Reading the interface between a minibinder and an ArsR family regulator

The target is an ArsR family transcriptional regulator, or possibly one domain of it, from a Candidatus Woesearchaeota archaeon: MMEKEVVSKAKGGLANMMGKSVFLKTFGDSPINRVLDFLTVFDSFDYSIADIAENSNVGYSTLKILIKDLVKREIVVQTRISGKNKMYKLNRDNPLVESFVQFYWNITNKEGRKLVKPMTA

The starting design is an 83-residue minibinder: MSEEKLSPEEFIKIIREQAGQYIGPLRKFFKTVSKSVSKEEAEEKLKEVIKATIEDLAKQQGQSEESEEIKELVEEIFEEVKQ

Predicted complex (target, then binder):
Amino acid sequence: MMEKEVVSKAKGGLANMMGKSVFLKTFGDSPINRVLDFLTVFDSFDYSIADIAENSNVGYSTLKILIKDLVKREIVVQTRISGKNKMYKLNRDNPLVESFVQFYWNITNKEGRKLVKPMTA
Amino acid sequence: MSEEKLSPEEFIKIIREQAGQYIGPLRKFFKTVSKSVSKEEAEEKLKEVIKATIEDLAKQQGQSEESEEIKELVEEIFEEVKQ
Repeated sequence: MMEKEVVSKAKGGLANMMGKSVFLKTFGDSPINRVLDFLTVFDSFDYSIADIAENSNVGYSTLKILIKDLVKREIVVQTRISGKNKMYKLNRDNPLVESFVQFYWNITNKEGRKLVKPMTA
Repeated sequence: MSEEKLSPEEFIKIIREQAGQYIGPLRKFFKTVSKSVSKEEAEEKLKEVIKATIEDLAKQQGQSEESEEIKELVEEIFEEVKQ
């Protein structure tokens, strides 16, 4: 591919640069990591299991099992009931979760810095 | 490890590249919320998520969270996702 075309697509819109997050690339594109990836980035809201399944690209049946386990381990918290749906988000009161979120963005920033400040050695 | 402070121009370049990785997920999020709330409310929530993400990245890099350049980038990403 011509470098000129790649640069042009990047300049033409952010949609042309779509790919997996640094977290998923680094630790694997597994169902649990997809769920954590989604919930970390979109932490300003809570979601039904169906919402999480659709946004994380994880099967509904698999997600039901994963969410139950994540709640049991206090990684995810049920926040409320909206209609018939239980709603969930990351349990930011858990220090482990807070450390994970900080790690998530730290590795994203470190990888991003390589675009402008390559390693000297 | 400690990291050297980036120039504003370098920061914007990094954020633009990083944000590109999230356009797809942002579109899915917007579609999901749009089914549950009004279009206006969905747009507000979308802009808030984009802003929060960029502010988190700015904080990690020691950059201003409210610069005019960041505001422009938030609007650019917002419009890209809506298409």

All structures and binding effects described here come from prediction, not measurement.

The site has two main parts. Target loop residues F42, F45 and Y47 form an aromatic patch, bordered by the polar D51, E54 and N55. A helical stretch of the target presents W105, N109, G112, R113, L115 and V116. The binder's first helix spans both parts, its second reaches target F42, F45 and W105, and its N-terminal loop lies against target R113. Each step mutates the running best, which is initially the starting design.

Step 1. The mutations are L6F+K13R+E80M. Binder L6, in the N-terminal loop, rests on target R113, K13 in helix 1 meets target V116, and E80 in helix 3 grazes target G13 and L14. Per the model, binding moves downward relative to the running best. The variant cannot be placed reliably, so no new contacts can be read and no single mutation blamed. The starting design stays.

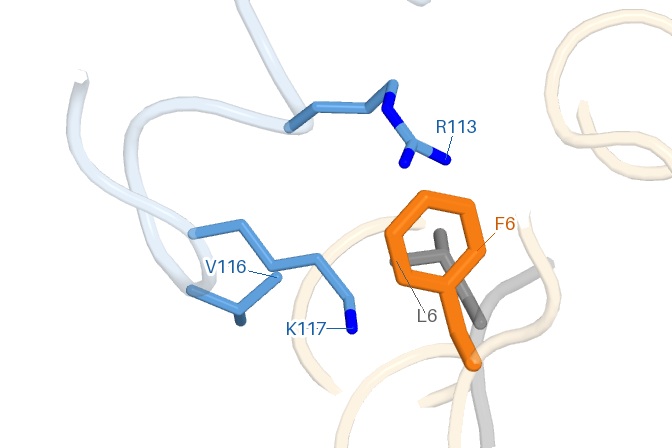
L6F, with the variant laid onto the earlier pose, showing the old side chain in gray, the new one in orange and target R113, V116 and K117 in blue. In every panel, a dashed line is a polar contact in that particular model; the text follows the consensus of the predictions, so the two can differ.

Step 2. E17R reverses the charge of a helix 1 residue that lies against target L115. In terms of binding, it presumably makes the binder inferior to the running best. Again no dependable pose emerges. Extra positive charge may be unwelcome near this lysine- and arginine-rich end of the target, though no contacts are available to confirm that. E17 is kept.

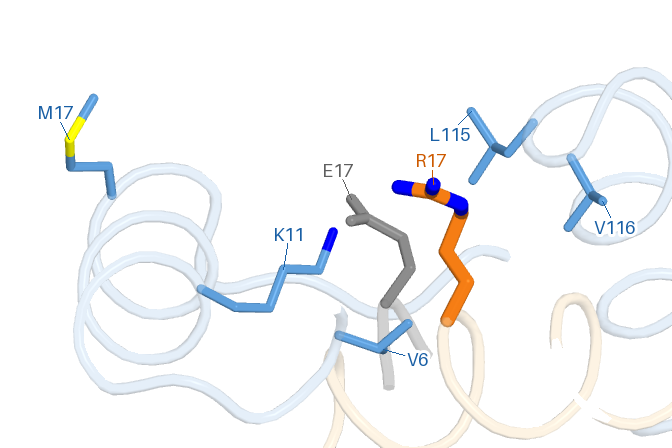
E17R with target V6, K11, M17, L115 and V116.

Step 3. The binder is changed by D56K, in helix 2, where the aspartate only brushes target W105. What follows for predicted binding is a large enhancement. K56 forms a salt bridge with target D43 and lies along W105, while binder T32 loses its hydrogen bond to target N55. Lysine probably suits this spot in two ways: its hydrocarbon stem can cover the indole ring, and its tip offers a positive charge to an acid that aspartate would repel. This variant becomes the running best.

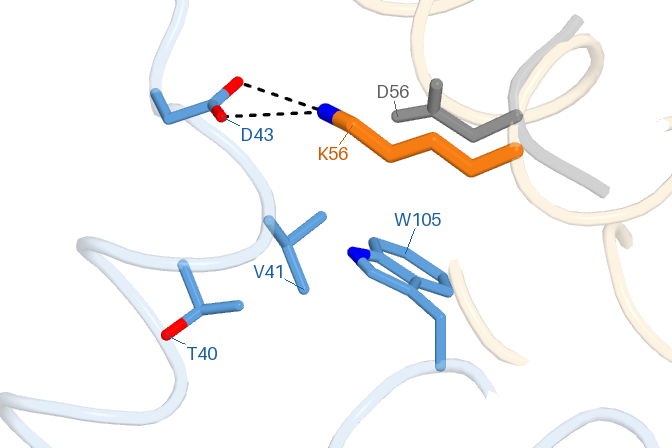
D56K with target T40, V41, D43 and W105.

Step 4. L26P replaces a helix 1 leucine that sits against target F42. Swapped into the running best, it is expected to impair binding severely, and the complex has no trustworthy pose. Proline lacks the amide hydrogen that a helical hydrogen bond needs, so it likely distorts the helix as well as removing leucine's nonpolar contact. L26 stays.

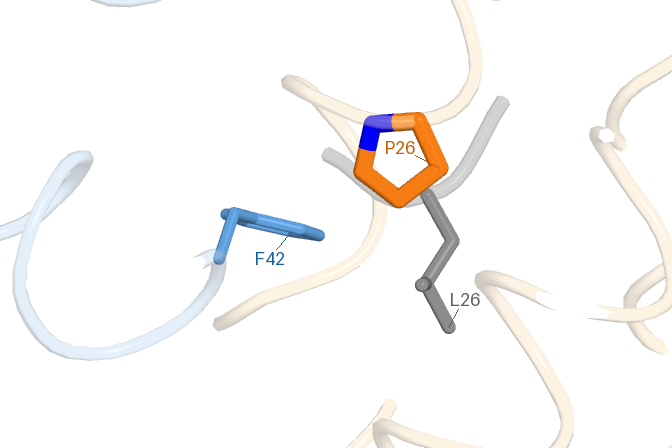
L26P with target F42.

Step 5. I14E puts an acid in helix 1, where isoleucine contacts target G112, R113 and V116. Relative to the running best, modelled binding moves upward. E14 forms a salt bridge with target R113 and the binder shifts. Binder Q21 now touches target S21 and hydrogen-bonds to the backbone of target V22, and binder Y22 gains contact with target W105. In exchange, binder L6 leaves target R113, E17 leaves target L115, and K56 loses its salt bridge. The gain may come from the new charge pair, the new seating or both. I14E is carried forward.

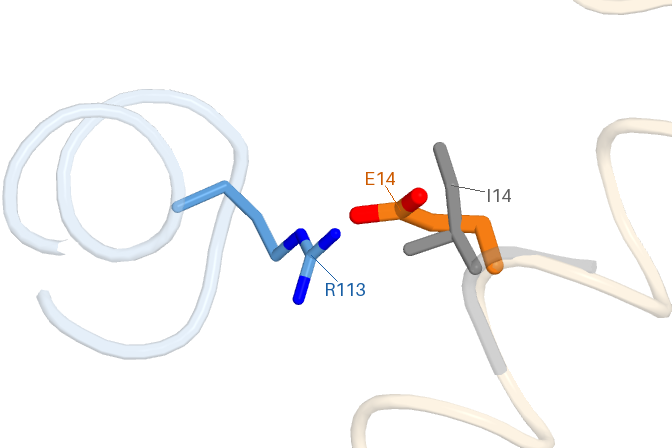
I14E with target R113, the old binder laid onto the new pose.

Step 6. E14W+F29M+T32D alters three helix 1 positions. E14 pairs with target R113, and T32 touches target D51 and E54. F29 nestles among target F42, F45 and Y47, with a backbone hydrogen bond to target N55. The combination presumably makes the binder far inferior to the running best, and no reliable complex is obtained. Losing a salt bridge, removing an aromatic ring and placing an acid beside acids are all plausible costs, but they cannot be separated here. None of the mutations is kept.

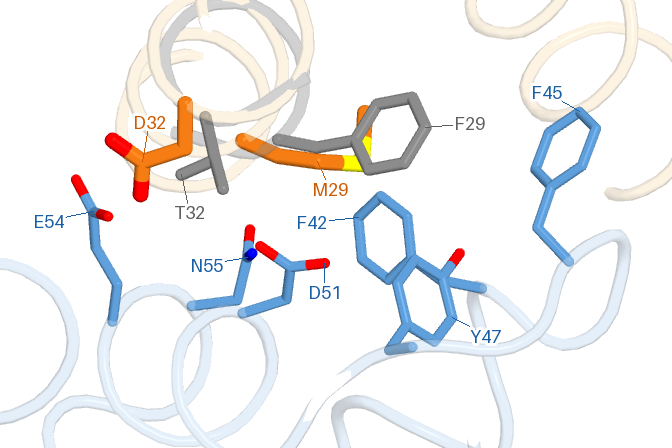
F29M and T32D with target F42, F45, Y47, D51, E54 and N55, the variant laid onto the earlier pose.

Step 7. T32V swaps a hydroxyl for a methyl at the helix 1 position beside target D51 and E54. The computed result is essentially no net effect on binding. V32 contacts target E54 and N55, and the salt bridge from binder K56 to target D43 returns. Valine and threonine have nearly the same shape, which suggests that the hydroxyl matters little here. The running best keeps T32.

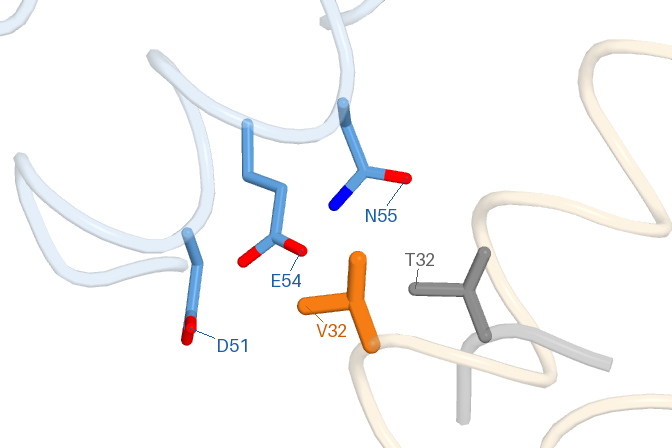
T32V with target D51, E54 and N55.

Step 8. E14Y replaces the glutamate paired with target R113. Swapped into the running best, it is predicted to impair binding. Y14 hydrogen-bonds to target N109 and covers N109, G112, R113 and V116. The pose shifts, bringing binder E4 and L6 onto the target but pulling binder Q21 off target S21 and V22. In this background, the broader contact apparently fails to repay the loss of the salt bridge and the Q21 contacts. E14 stays.

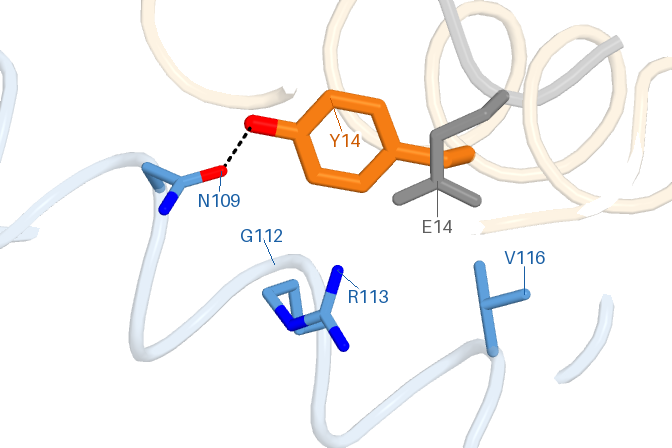
E14Y with target N109, G112, R113 and V116.

Step 9. Q21K changes the helix 1 glutamine that touches target S21 and hydrogen-bonds to the backbone of target V22. Per the model, binding moves sharply downward. K21 only skims target G19, the binder shifts, and binder Y22 loses a hydrogen bond to target Y104. Glutamine's neutral amide can both donate and accept hydrogen bonds, and a charged, donor-only lysine seems a poor substitute against this backbone. Q21 is retained.

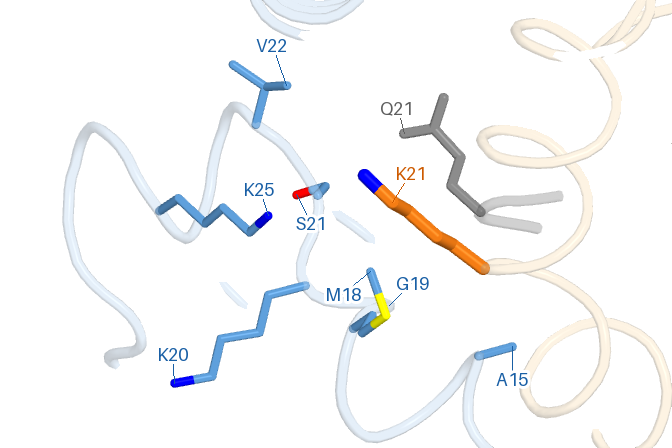
Q21K with target A15, M18, G19, K20, S21, V22 and K25.

Step 10. Q18W enlarges a helix 1 residue that makes only glancing contact with target V22, T108 and R113. For binding, it presumably leaves the binder inferior to the running best. W18 merely brushes target V41, W105 and T108. In the shifted pose the binder's N-terminal loop gains contacts, but Q21 loses its hold and Y22 leaves target W105. The bulky ring probably displaces its neighbors without finding a pocket of its own. It is not kept.

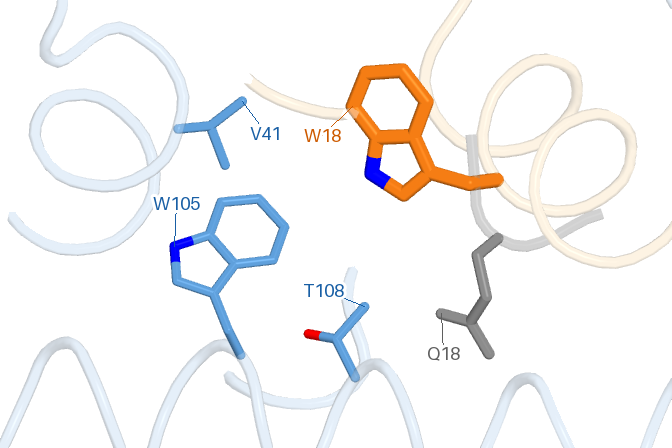
Q18W with target V41, W105 and T108, the old binder laid onto the new pose.

Step 11. The binder is changed by A52Y, in helix 2, where alanine lies just within reach of target S44. A large impairment of binding is predicted. Y52 presses against target D43 and the pose shifts. Binder Q18 and K28 gain hydrogen bonds, while Q21 loses contact with target S21. There may be too little room for a ring beside this target loop, so a lightly touching residue need not mark a space to fill. A52 stays.

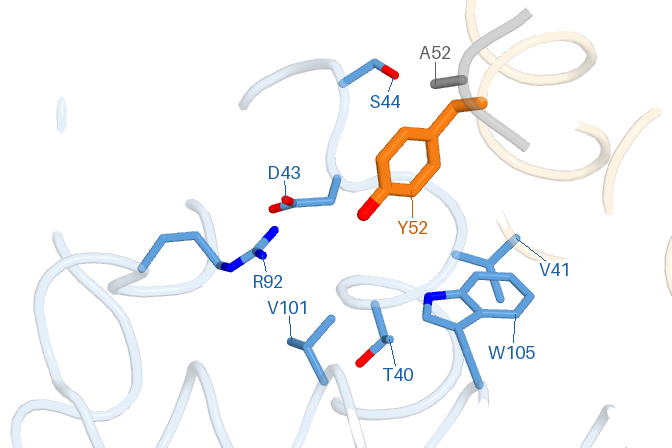
A52Y with target T40, V41, D43, S44, R92, V101 and W105.

Step 12. Y22V shrinks a helix 1 tyrosine that contacts target S21, V41 and W105 and hydrogen-bonds to target Y104. Swapped into the running best, it greatly impairs modelled binding. The valine meets target L14 and M18 instead, in a shifted pose where binder Q21 loses its contacts and P25 leaves target F42. Tyrosine's reach, ring and hydroxyl likely help set the position of the helix, and valine supplies none of them. Y22 is retained.

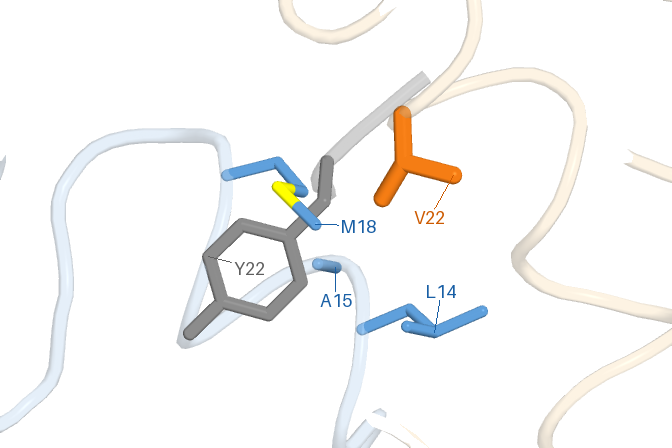
Y22V with target L14, A15 and M18, the old binder laid onto the new pose.

Step 13. The mutations are E14Y+Q18S+E72K. In helix 1, E14 pairs with target R113 and Q18 grazes target V22, T108 and R113. E72, in helix 3, has no lasting target contact. Per the model, binding moves upward relative to the running best. Y14 makes the same contacts as in step 8, S18 lightly touches target G112, and K72 has no steady partner. The pose shifts and binder E4 and L6 engage the target, but this time Q21 keeps its hold.

Since E14Y alone is predicted to hurt, the gain depends on one or both of its companions. A small serine one helical turn away may make room for the tyrosine, although an indirect effect of E72K cannot be excluded. All three are carried forward.

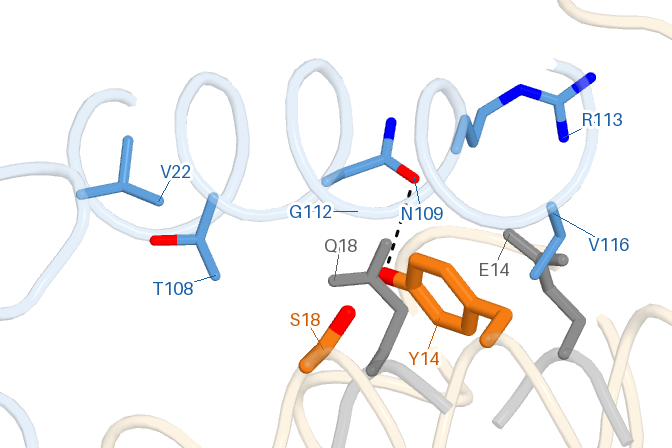
E14Y and Q18S with target V22, T108, N109, G112, R113 and V116.

Step 14. K56D restores the original aspartate in helix 2. In the running best, K56 pairs with target D43, hydrogen-bonds to the backbone of target V41 and lies on target W105. The reversion presumably makes the binder far inferior at binding. D56 makes no stable contact, and binder L6, Y14 and Q21 each lose some of their packing. This mirrors step 3 and supports the inference that the position needs length and positive charge. K56 stays.

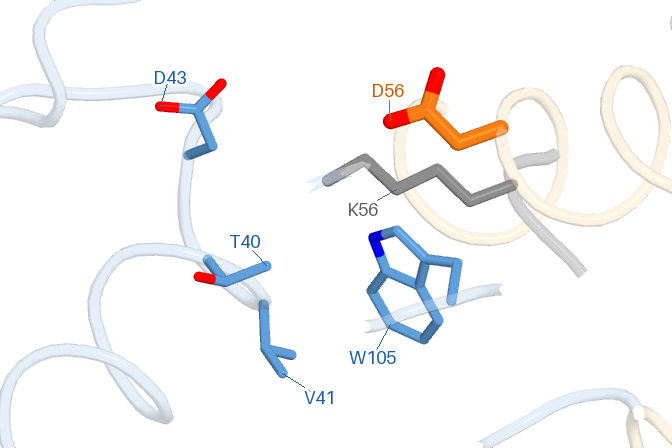
K56D with target T40, V41, D43 and W105.

Step 15. The binder is changed by Q60I, in helix 2, where glutamine rests on target W105 and N109. What follows for computed binding is a large impairment. I60 touches the same residues, so the local contacts do not explain the loss. Elsewhere, binder T32 and T53 gain contacts, but Y14 loses packing against target N109 and R113, and Q21 leaves target S21. The rigid, branched side chain may disturb that arrangement. Q60 is kept.

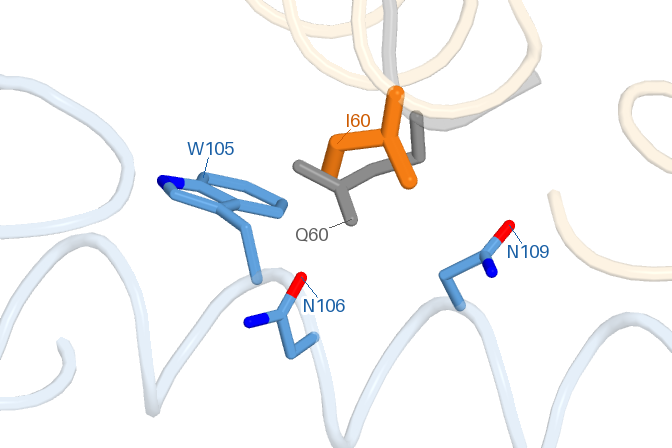
Q60I with target W105, N106 and N109.

Step 16. The mutations are E17R+E48H+Q61M. E17 in helix 1 touches target L115. In helix 2, E48 touches target F45, and Q61 hydrogen-bonds to target N109 and R113 while packing against the latter. Swapped into the running best, the set is expected to impair binding. R17 and H48 keep the old contacts and add hydrogen bonds to the target's L115 backbone and S44, respectively. M61 still touches target R113 but loses the hydrogen bonds, and binder Y14 slips off R113. The missing amide is a plausible cost, but E17R also fares poorly alone in step 2, so the blame cannot be assigned. The running best is unchanged.

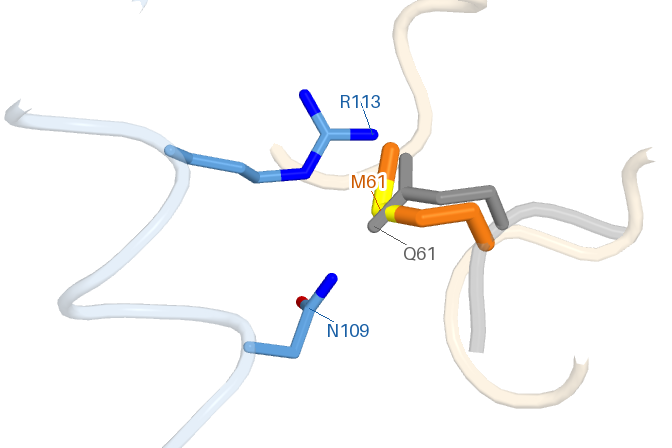
Q61M with target N109 and R113.

The best design overall comes from step 13 and differs from the start by I14Y+Q18S+D56K+E72K. It has a confidently modelled interface and is predicted to bind far better than the starting design.

Its sequence is: MSEEKLSPEEFIKYIRESAGQYIGPLRKFFKTVSKSVSKEEAEEKLKEVIKATIEKLAKQQGQSEESEEIKKLVEEIFEEVKQ

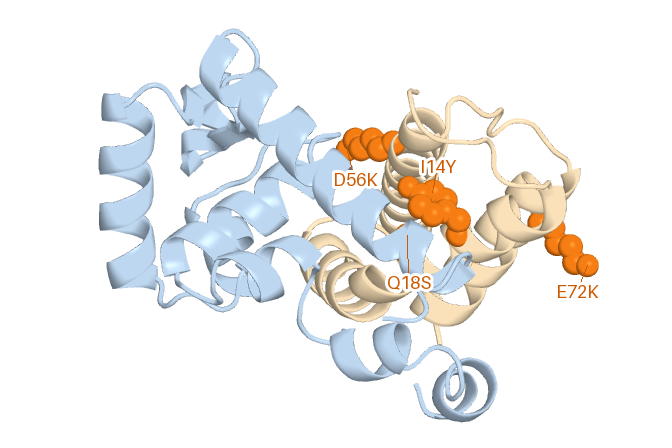
The whole final complex, with the target in pale blue, the binder in pale orange and the side chains that differ from the start as orange spheres.

For this target, the predictions most clearly favor a long, positive side chain at binder position 56, able to reach target D43 across W105. They also favor Q21 against the target backbone at V22, Y22 beside target V41, Y104 and W105, and glutamine over isoleucine at 60. Binder P25, L26, F29 and V49 cover the target's aromatic patch with nonpolar side chains, and Q61 hydrogen-bonds to target N109 and R113, though only L26 among these is mutated on its own. Position 14 depends on context: glutamate pairs with target R113 and is preferred in the Q18 background, while tyrosine comes out ahead when accompanied by S18 and K72. Position 32 accepts threonine or valine.

The predictions disfavor aspartate at binder position 56, proline at 26, arginine at 17, lysine at 21, valine at 22, and bulky rings at 18 or 52. They tend to favor designs that keep Q21 and Y22 seated, even over designs that add contacts elsewhere.